Designing a minibinder against pyrroline-5-carboxylate reductase

The target is pyrroline-5-carboxylate reductase from Sphingomonadaceae, possibly a single domain of it: MNFDDLLSLAQSAAKIVTASGLIPGAAPIVDAVNEIVDVVRRNVEQGKDVLAADQIEQLNTILDQVHARVLSVSDRLDKAAEAASKR

The starting minibinder: NEELLKKIAKFLKAFEKYSEAVDKYLLKQAKKFLKKDDDDDDEKEKLIKAIRRGKRMLRRIFLLLLFLQYIVFIMSGGDPEEFRKFVKKRIEEF

Predicted starting complex, target first:
Amino acid sequence: MNFDDLLSLAQSAAKIVTASGLIPGAAPIVDAVNEIVDVVRRNVEQGKDVLAADQIEQLNTILDQVHARVLSVSDRLDKAAEAASKR
Amino acid sequence: NEELLKKIAKFLKAFEKYSEAVDKYLLKQAKKFLKKDDDDDDEKEKLIKAIRRGKRMLRRIFLLLLFLQYIVFIMSGGDPEEFRKFVKKRIEEF
Repeated sequence: MNFDDLLSLAQSAAKIVTASGLIPGAAPIVDAVNEIVDVVRRNVEQGKDVLAADQIEQLNTILDQVHARVLSVSDRLDKAAEAASKR
Repeated sequence: NEELLKKIAKFLKAFEKYSEAVDKYLLKQAKKFLKKDDDDDDEKEKLIKAIRRGKRMLRRIFLLLLFLQYIVFIMSGGDPEEFRKFVKKRIEEF
């Protein structure tokens, strides 16, 4: 998967998240993604340097922690749906 | 690049708020339903549909998280083909 494929996927996901309206707070996530995309696009167009190695390591650590939290929320939702279904 | 880090921090804060909303609205409603002694099939169906919609939204947020990890990986000089293996593993974990 290259950058353009991921960008298209992220923009599609942001559009669907905004349209869902299911849970308050989805719009700020979409806004943050759009801002990140704009910054990345500008950096690529300007040929700017990548982040420093220690910044990259810190970001990877943070993103792994967020990933673990996403999996925890996913598991709790699955278990709640299963419990409701068995009743 | 301080601007990029600031935008990533904004994303993380927004996700924390979403996670709190899931706890307060979806999981709390599920606990209330499970404590009842009635067999209201309409309430059960509505609850399961709401949870499934919340799960679909979480999957899309998960894909945005993968996009952020891709940006960090490419900025570190990584090979896009090696990232493909990483994405497959993360999707399987979800």

All structures and binding effects described here are predicted by computation, and none has been measured.

Step 1. Does the binder mutation E16P do anything to binding at all?

Result: Yes, it is predicted to weaken it. E16, in the binder's first helix, forms a salt bridge with target R69, which proline hardly reaches. Losing the charge pair probably hurts, as may proline's tendency to disrupt helices. The starting sequence remains the best design so far.

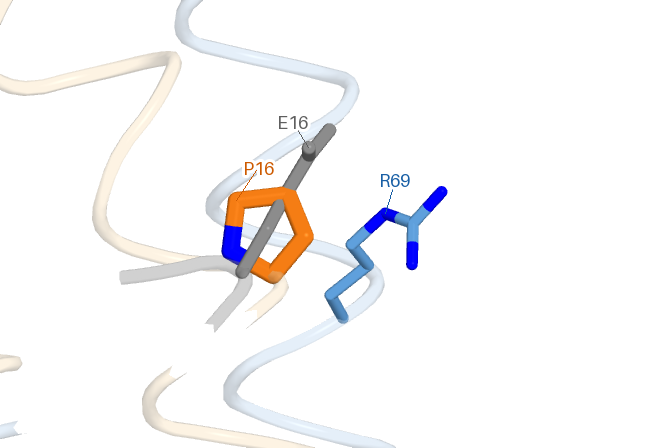
E16P beside target R69, with the old side chain in gray, the new one in orange and the target in blue. Here and below, any dashes link polar atoms that lie close in one sampled model; a bond that most other predictions lack is treated as absent in the text.

Step 2. Does L64W weaken or strengthen binding to the target?

Result: Neither; predicted binding is about steady. L64, in the binder's second helix, rests against target A10 and V33. Tryptophan keeps V33 and trades A10 for A13, A14, I29 and V30. This nonpolar patch seems to accommodate a large ring without rewarding it, and leucine stays.

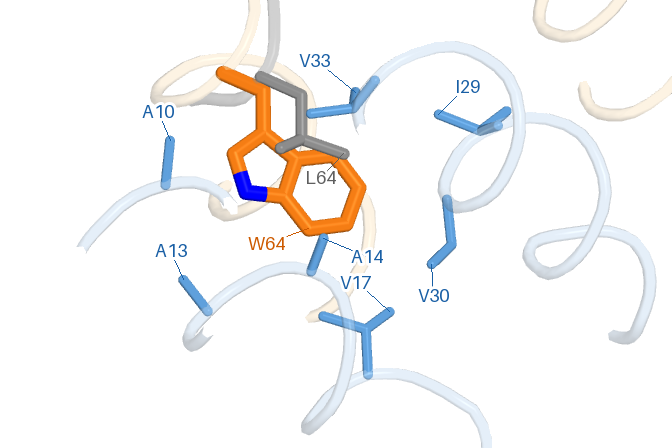
L64W among target A10, A13, A14, V17, I29, V30 and V33.

Step 3. True or false: K44Q would boost the binder's affinity for the target.

Result: False; computed affinity stays about level. K44, in the second helix, hydrogen-bonds to the backbone of target S85 and R87. Glutamine preserves those bonds, adds one to A84 and shifts its packing from S85 to A84. A neutral hydrogen-bond donor apparently serves as well as a charged one. The mutation is not kept.

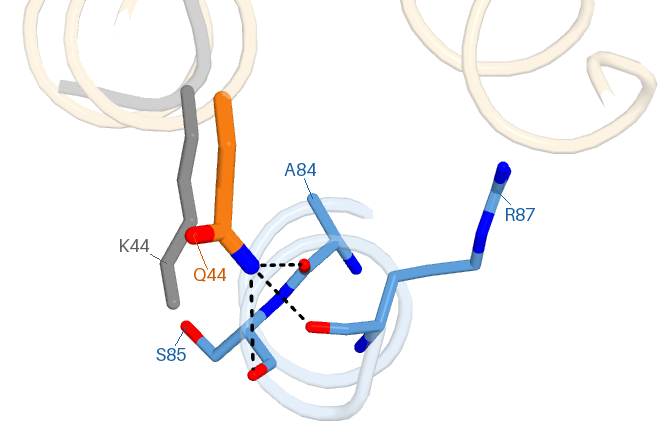
K44Q next to target A84, S85 and R87.

Step 4. Does F62N push the binder's affinity up or down?

Result: Down, in the prediction. The ring of F62, in the second helix, lies against target H67 and V70. Asparagine still touches V70 and hydrogen-bonds to H67, but that bond probably cannot repay the loss of a hydrophobic side chain. Phenylalanine stays.

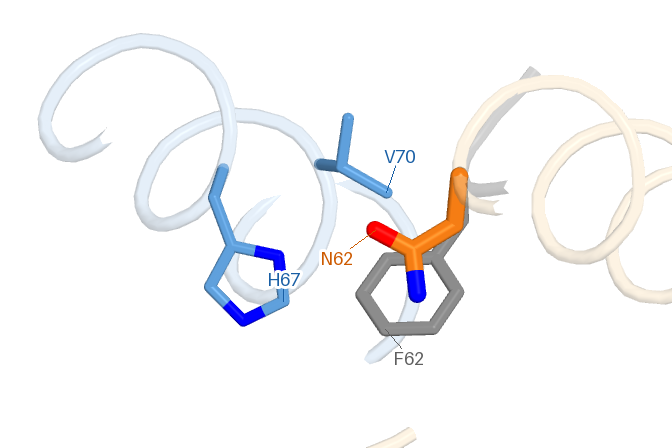
F62N with target H67 and V70.

Step 5. Does Y18V change binding at all?

Result: Not really; it is predicted to be neutral. Y18, in the first helix, meets target I23 and I29, and the much smaller valine reaches both as well. Preserving that nonpolar contact may be enough to hold binding level. The design keeps tyrosine.

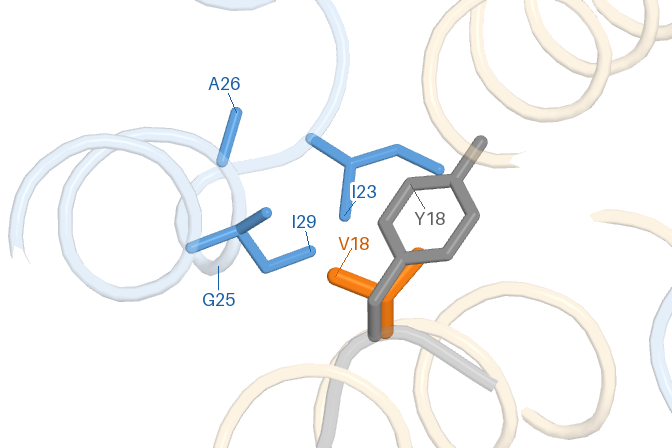
Y18V near target I23, G25, A26 and I29.

Step 6. Does L34P weaken or strengthen binding?

Result: It weakens modelled binding. L34, near the end of the first helix, touches target A83 while its backbone hydrogen-bonds to target R87. Proline loses both interactions and only grazes R87. Nearby, binder L26 and L27 also lose contacts, suggesting that the helix end is disturbed. The mutation is dropped.

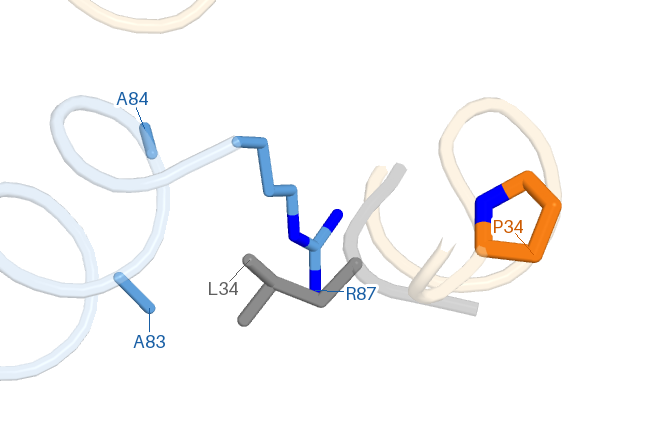
L34P alongside target A83, A84 and R87.

Step 7. True or false: I51V would raise the binder's affinity.

Result: False; predicted affinity goes down. I51, in the second helix, nestles against target L77, A80 and A81. The valine variant cannot be placed on the target with confidence, so its contacts are unknown. A shorter side chain may leave a gap over the small alanines. Isoleucine stays.

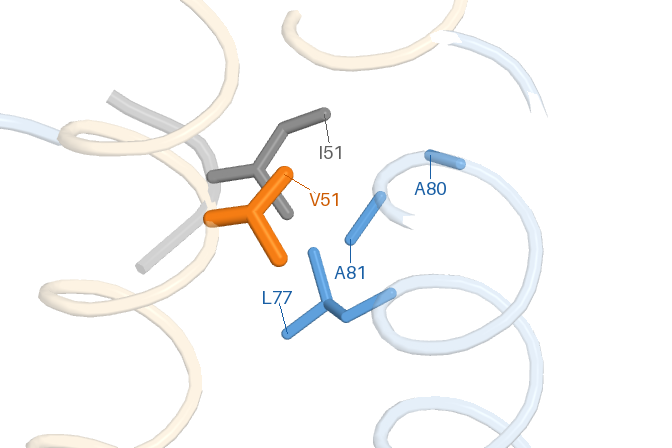
I51V with target L77, A80 and A81.

Step 8. Would you expect K44E to move affinity up or down?

Result: Down, by computation. Binder K44 donates hydrogen bonds to the backbone of target S85 and R87, and no reliable arrangement emerges with glutamate. Unlike lysine and glutamine, a charged glutamate side chain cannot donate such bonds, and the end of the target chain may repel it. The mutation is discarded.

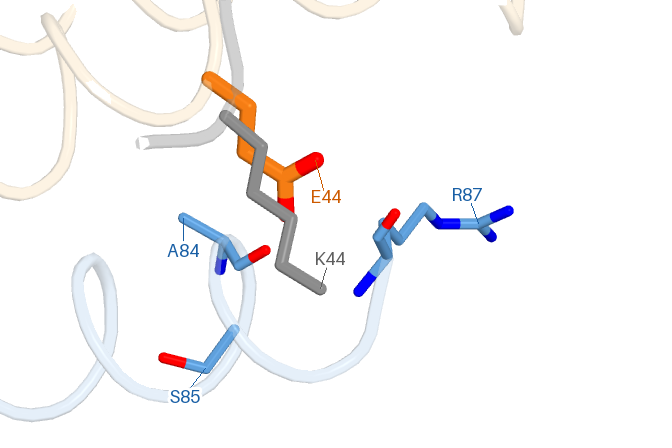
K44E beside target A84, S85 and R87.

Step 9. Does I48V have any effect on binding?

Result: Not really; the prediction is about the same. I48, in the second helix, touches target A84 and S85, whereas valine touches only A84. The contact with S85 therefore seems to contribute little. The best design so far is unchanged.

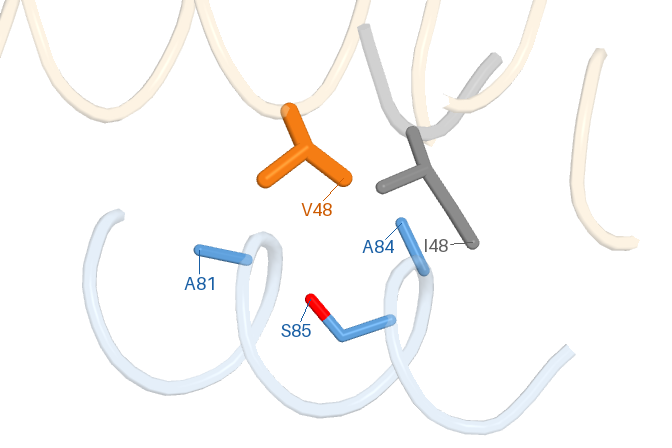
I48V near target A81, A84 and S85.

Step 10. Is binding weaker or stronger with L58A?

Result: It is predicted to be weaker. L58, midway along the second helix, sits against target V70, V73 and S74. How the alanine variant sits is uncertain, but a lone methyl group probably cannot fill the space that leucine occupies. Leucine is retained.

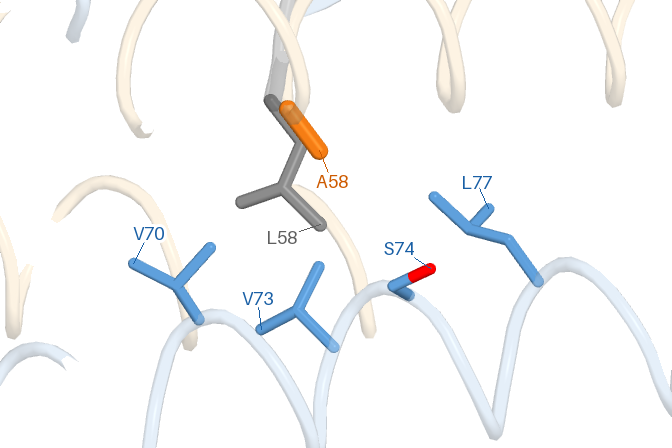
L58A with target V70, V73, S74 and L77.

Step 11. True or false: V72M would improve affinity for the target.

Result: False; modelled affinity holds roughly level. V72, late in the second helix, contacts target L59 and L63. The longer, flexible methionine keeps L59 and exchanges L63 for L51 and N60. This looks like an even trade of packing partners, and valine stays.

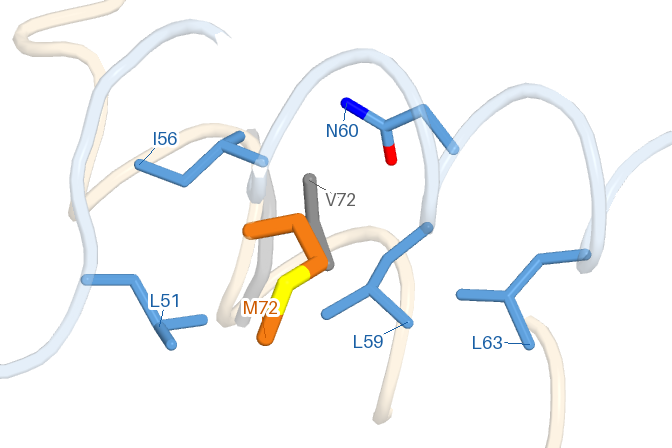
V72M among target L51, I56, L59, N60 and L63.

Step 12. Does I51Y send affinity up or down?

Result: Down, according to the prediction. Binder I51 fits against target L77, A80 and A81, while tyrosine yields no trustworthy picture of the complex. Since both smaller valine and bulkier tyrosine do worse, the site appears to need a closely matched shape. Isoleucine remains.

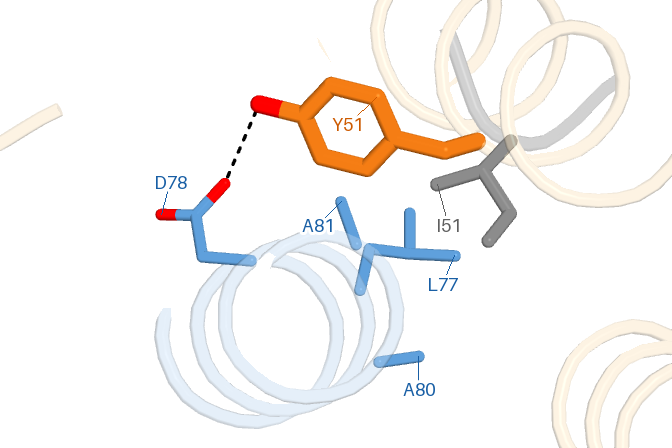
I51Y beside target L77, D78, A80 and A81.

Step 13. Does R60K make any difference to binding?

Result: Hardly any is predicted. R60, in the second helix, lies along target A13, I16 and V17 without forming a salt bridge. Lysine keeps I16 and V17. These partners are nonpolar, so the hydrocarbon stem common to both side chains probably does the work. The mutation is not adopted.

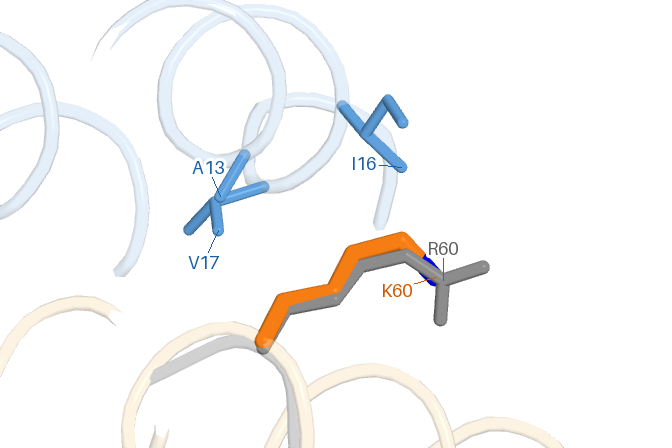
R60K alongside target A13, I16 and V17.

Step 14. Does F62L loosen or tighten binding to the target?

Result: Neither; computed binding is about steady. Leucine only brushes target H67 and V70, where binder F62 makes fuller contact. Set beside the loss with asparagine, this suggests that hydrophobic character matters more here than the ring itself. The design keeps phenylalanine.

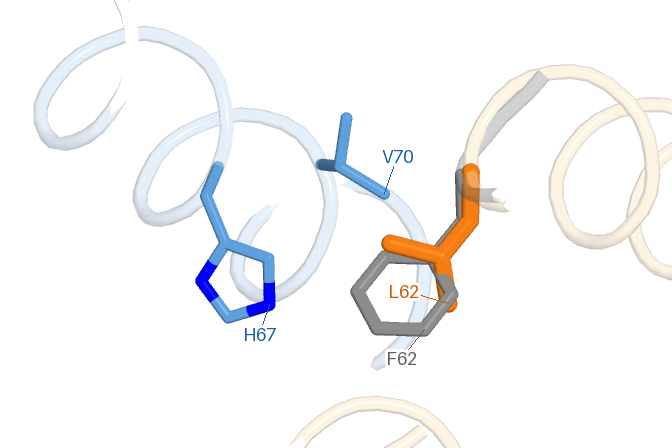
F62L next to target H67 and V70.

Step 15. True or false: L64P would increase the binder's affinity.

Result: False; affinity is expected to fall. Binder L64 touches target A10 and V33, and proline touches V17 and V33. Earlier in the same helix, K55 loses its hydrogen bond to target S74 and L58 leaves target V70. As this position tolerates tryptophan, a distorted backbone is the likelier problem. The mutation is dropped.

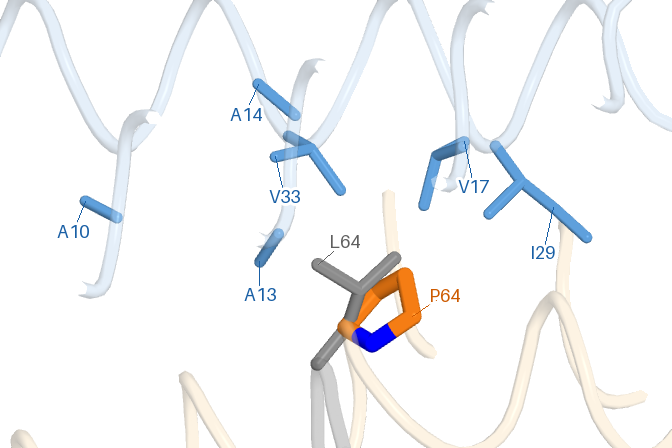
L64P among target A10, A13, A14, V17, I29 and V33.

Step 16. In your view, does L5I push affinity up or down?

Result: Up, and by a large predicted margin. L5, near the start of the first helix, contacts target L51 and L59. Isoleucine keeps L59 and meets Q55 and Q58 in place of L51. Binder L4 now reaches target L59 too, and binder I8 gains target I62 and L63. Isoleucine is the same size as leucine but branches closer to the backbone, which may seat this stretch more snugly against the target helix. L5I is carried forward in the new best design so far.

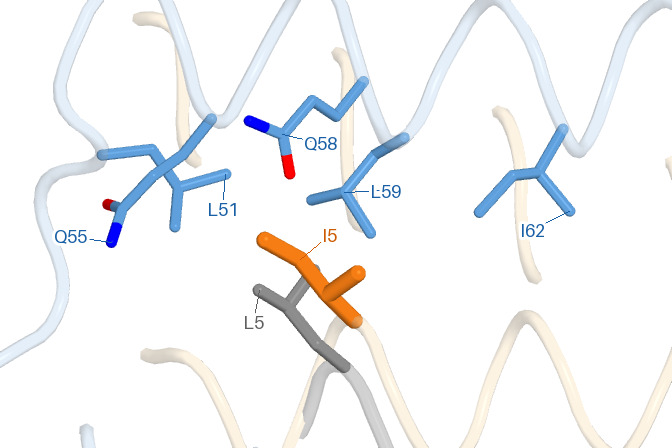
L5I with target L51, Q55, Q58, L59 and I62.

Step 17. Does adding L58F do anything to binding?

Result: Yes, it weakens predicted binding. Binder L58 contacts target V70, V73 and S74, and phenylalanine holds the valines but loses S74. Farther away, binder L4 parts from target L59 and binder I8 from target L63. With alanine also worse, leucine's intermediate size seems to suit this site. The design keeps L5I alone.

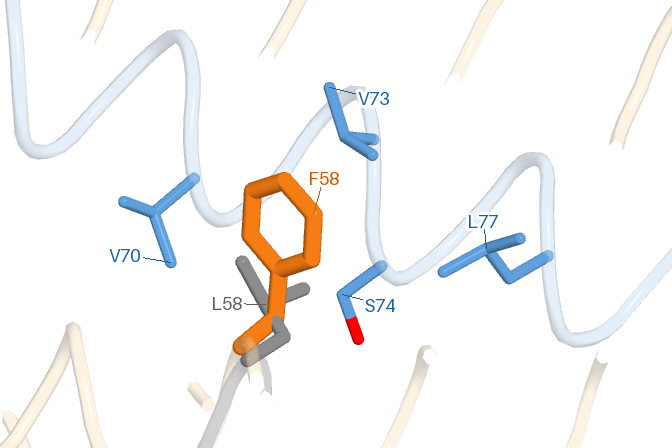
L58F near target V70, V73, S74 and L77.

Step 18. Does I71H weaken or strengthen binding?

Result: It weakens it greatly in the model. I71, late in the second helix, touches target V40, and so does histidine, so the local contact does not explain the loss. Binder I5, however, comes away from target Q58 and L59. A polar ring in a nonpolar spot may unsettle this end of the interface. The mutation is discarded.

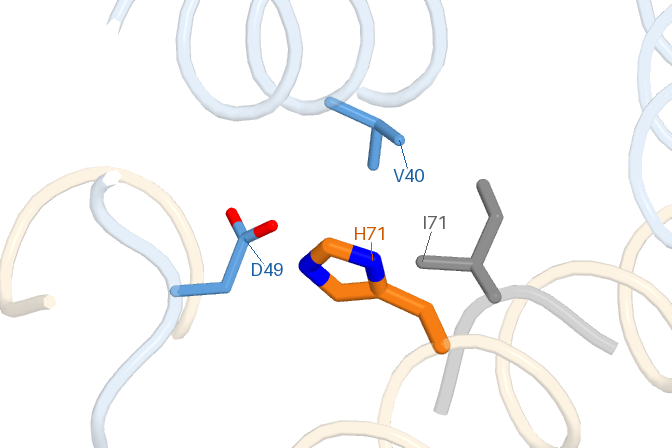
I71H beside target V40 and D49.

Step 19. True or false: F94I would boost affinity for the target.

Result: True; predicted affinity rises sharply. F94, in the loop that ends the binder, lies against target V70 and S74 in the best design so far. Isoleucine settles on target L71 instead, where a compact branched side chain may fit better than a flat ring. The first helix adjusts too: among other gains and losses, binder F11 reaches target I36, binder Y18 hydrogen-bonds to the backbone of target I23, and binder S19 meets target R69. The benefit may therefore be partly indirect. F94I is kept.

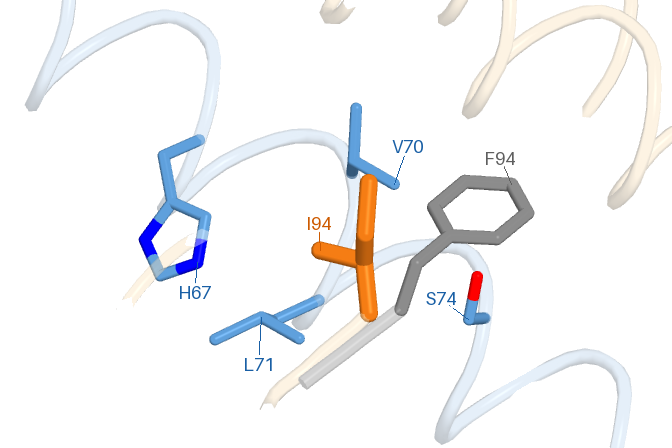
F94I with target H67, V70, L71 and S74.

The best design overall carries L5I and F94I and is predicted to bind far better than the start: NEELIKKIAKFLKAFEKYSEAVDKYLLKQAKKFLKKDDDDDDEKEKLIKAIRRGKRMLRRIFLLLLFLQYIVFIMSGGDPEEFRKFVKKRIEEI

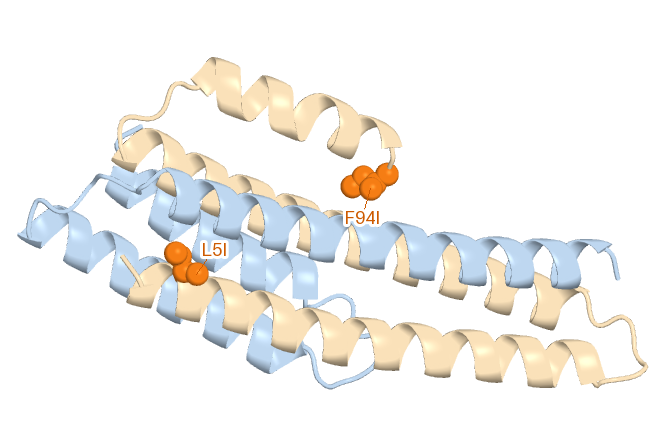
The whole final complex, with the target in pale blue, the binder in pale orange and the mutated side chains I5 and I94 as orange spheres.

The predictions favor a binder that lays well-fitted hydrophobic side chains along this target's helices. The large gains come from isoleucine near each end of the binder chain: at position 5, against target Q55 and L59, and at position 94, against target L71. In between, they favor I51 against target L77, A80 and A81, and L58 against target V73, where both the smaller and the larger replacements tried do worse. Binder position 62 appears to need a hydrophobic residue, with phenylalanine or leucine serving, and position 71 strongly prefers isoleucine to histidine.

Among polar contacts, the predictions favor a hydrogen-bond donor, lysine or glutamine, at binder position 44, facing the target backbone around R87. Binder positions 18, 48, 60 and 72 tolerate the substitutions tried, and position 64 accepts tryptophan, all without clear benefit. The changes to avoid are proline at helical positions 16, 34 and 64, a negative charge at 44, polar replacements at 62 and 71, and a change of size at 51 or 58.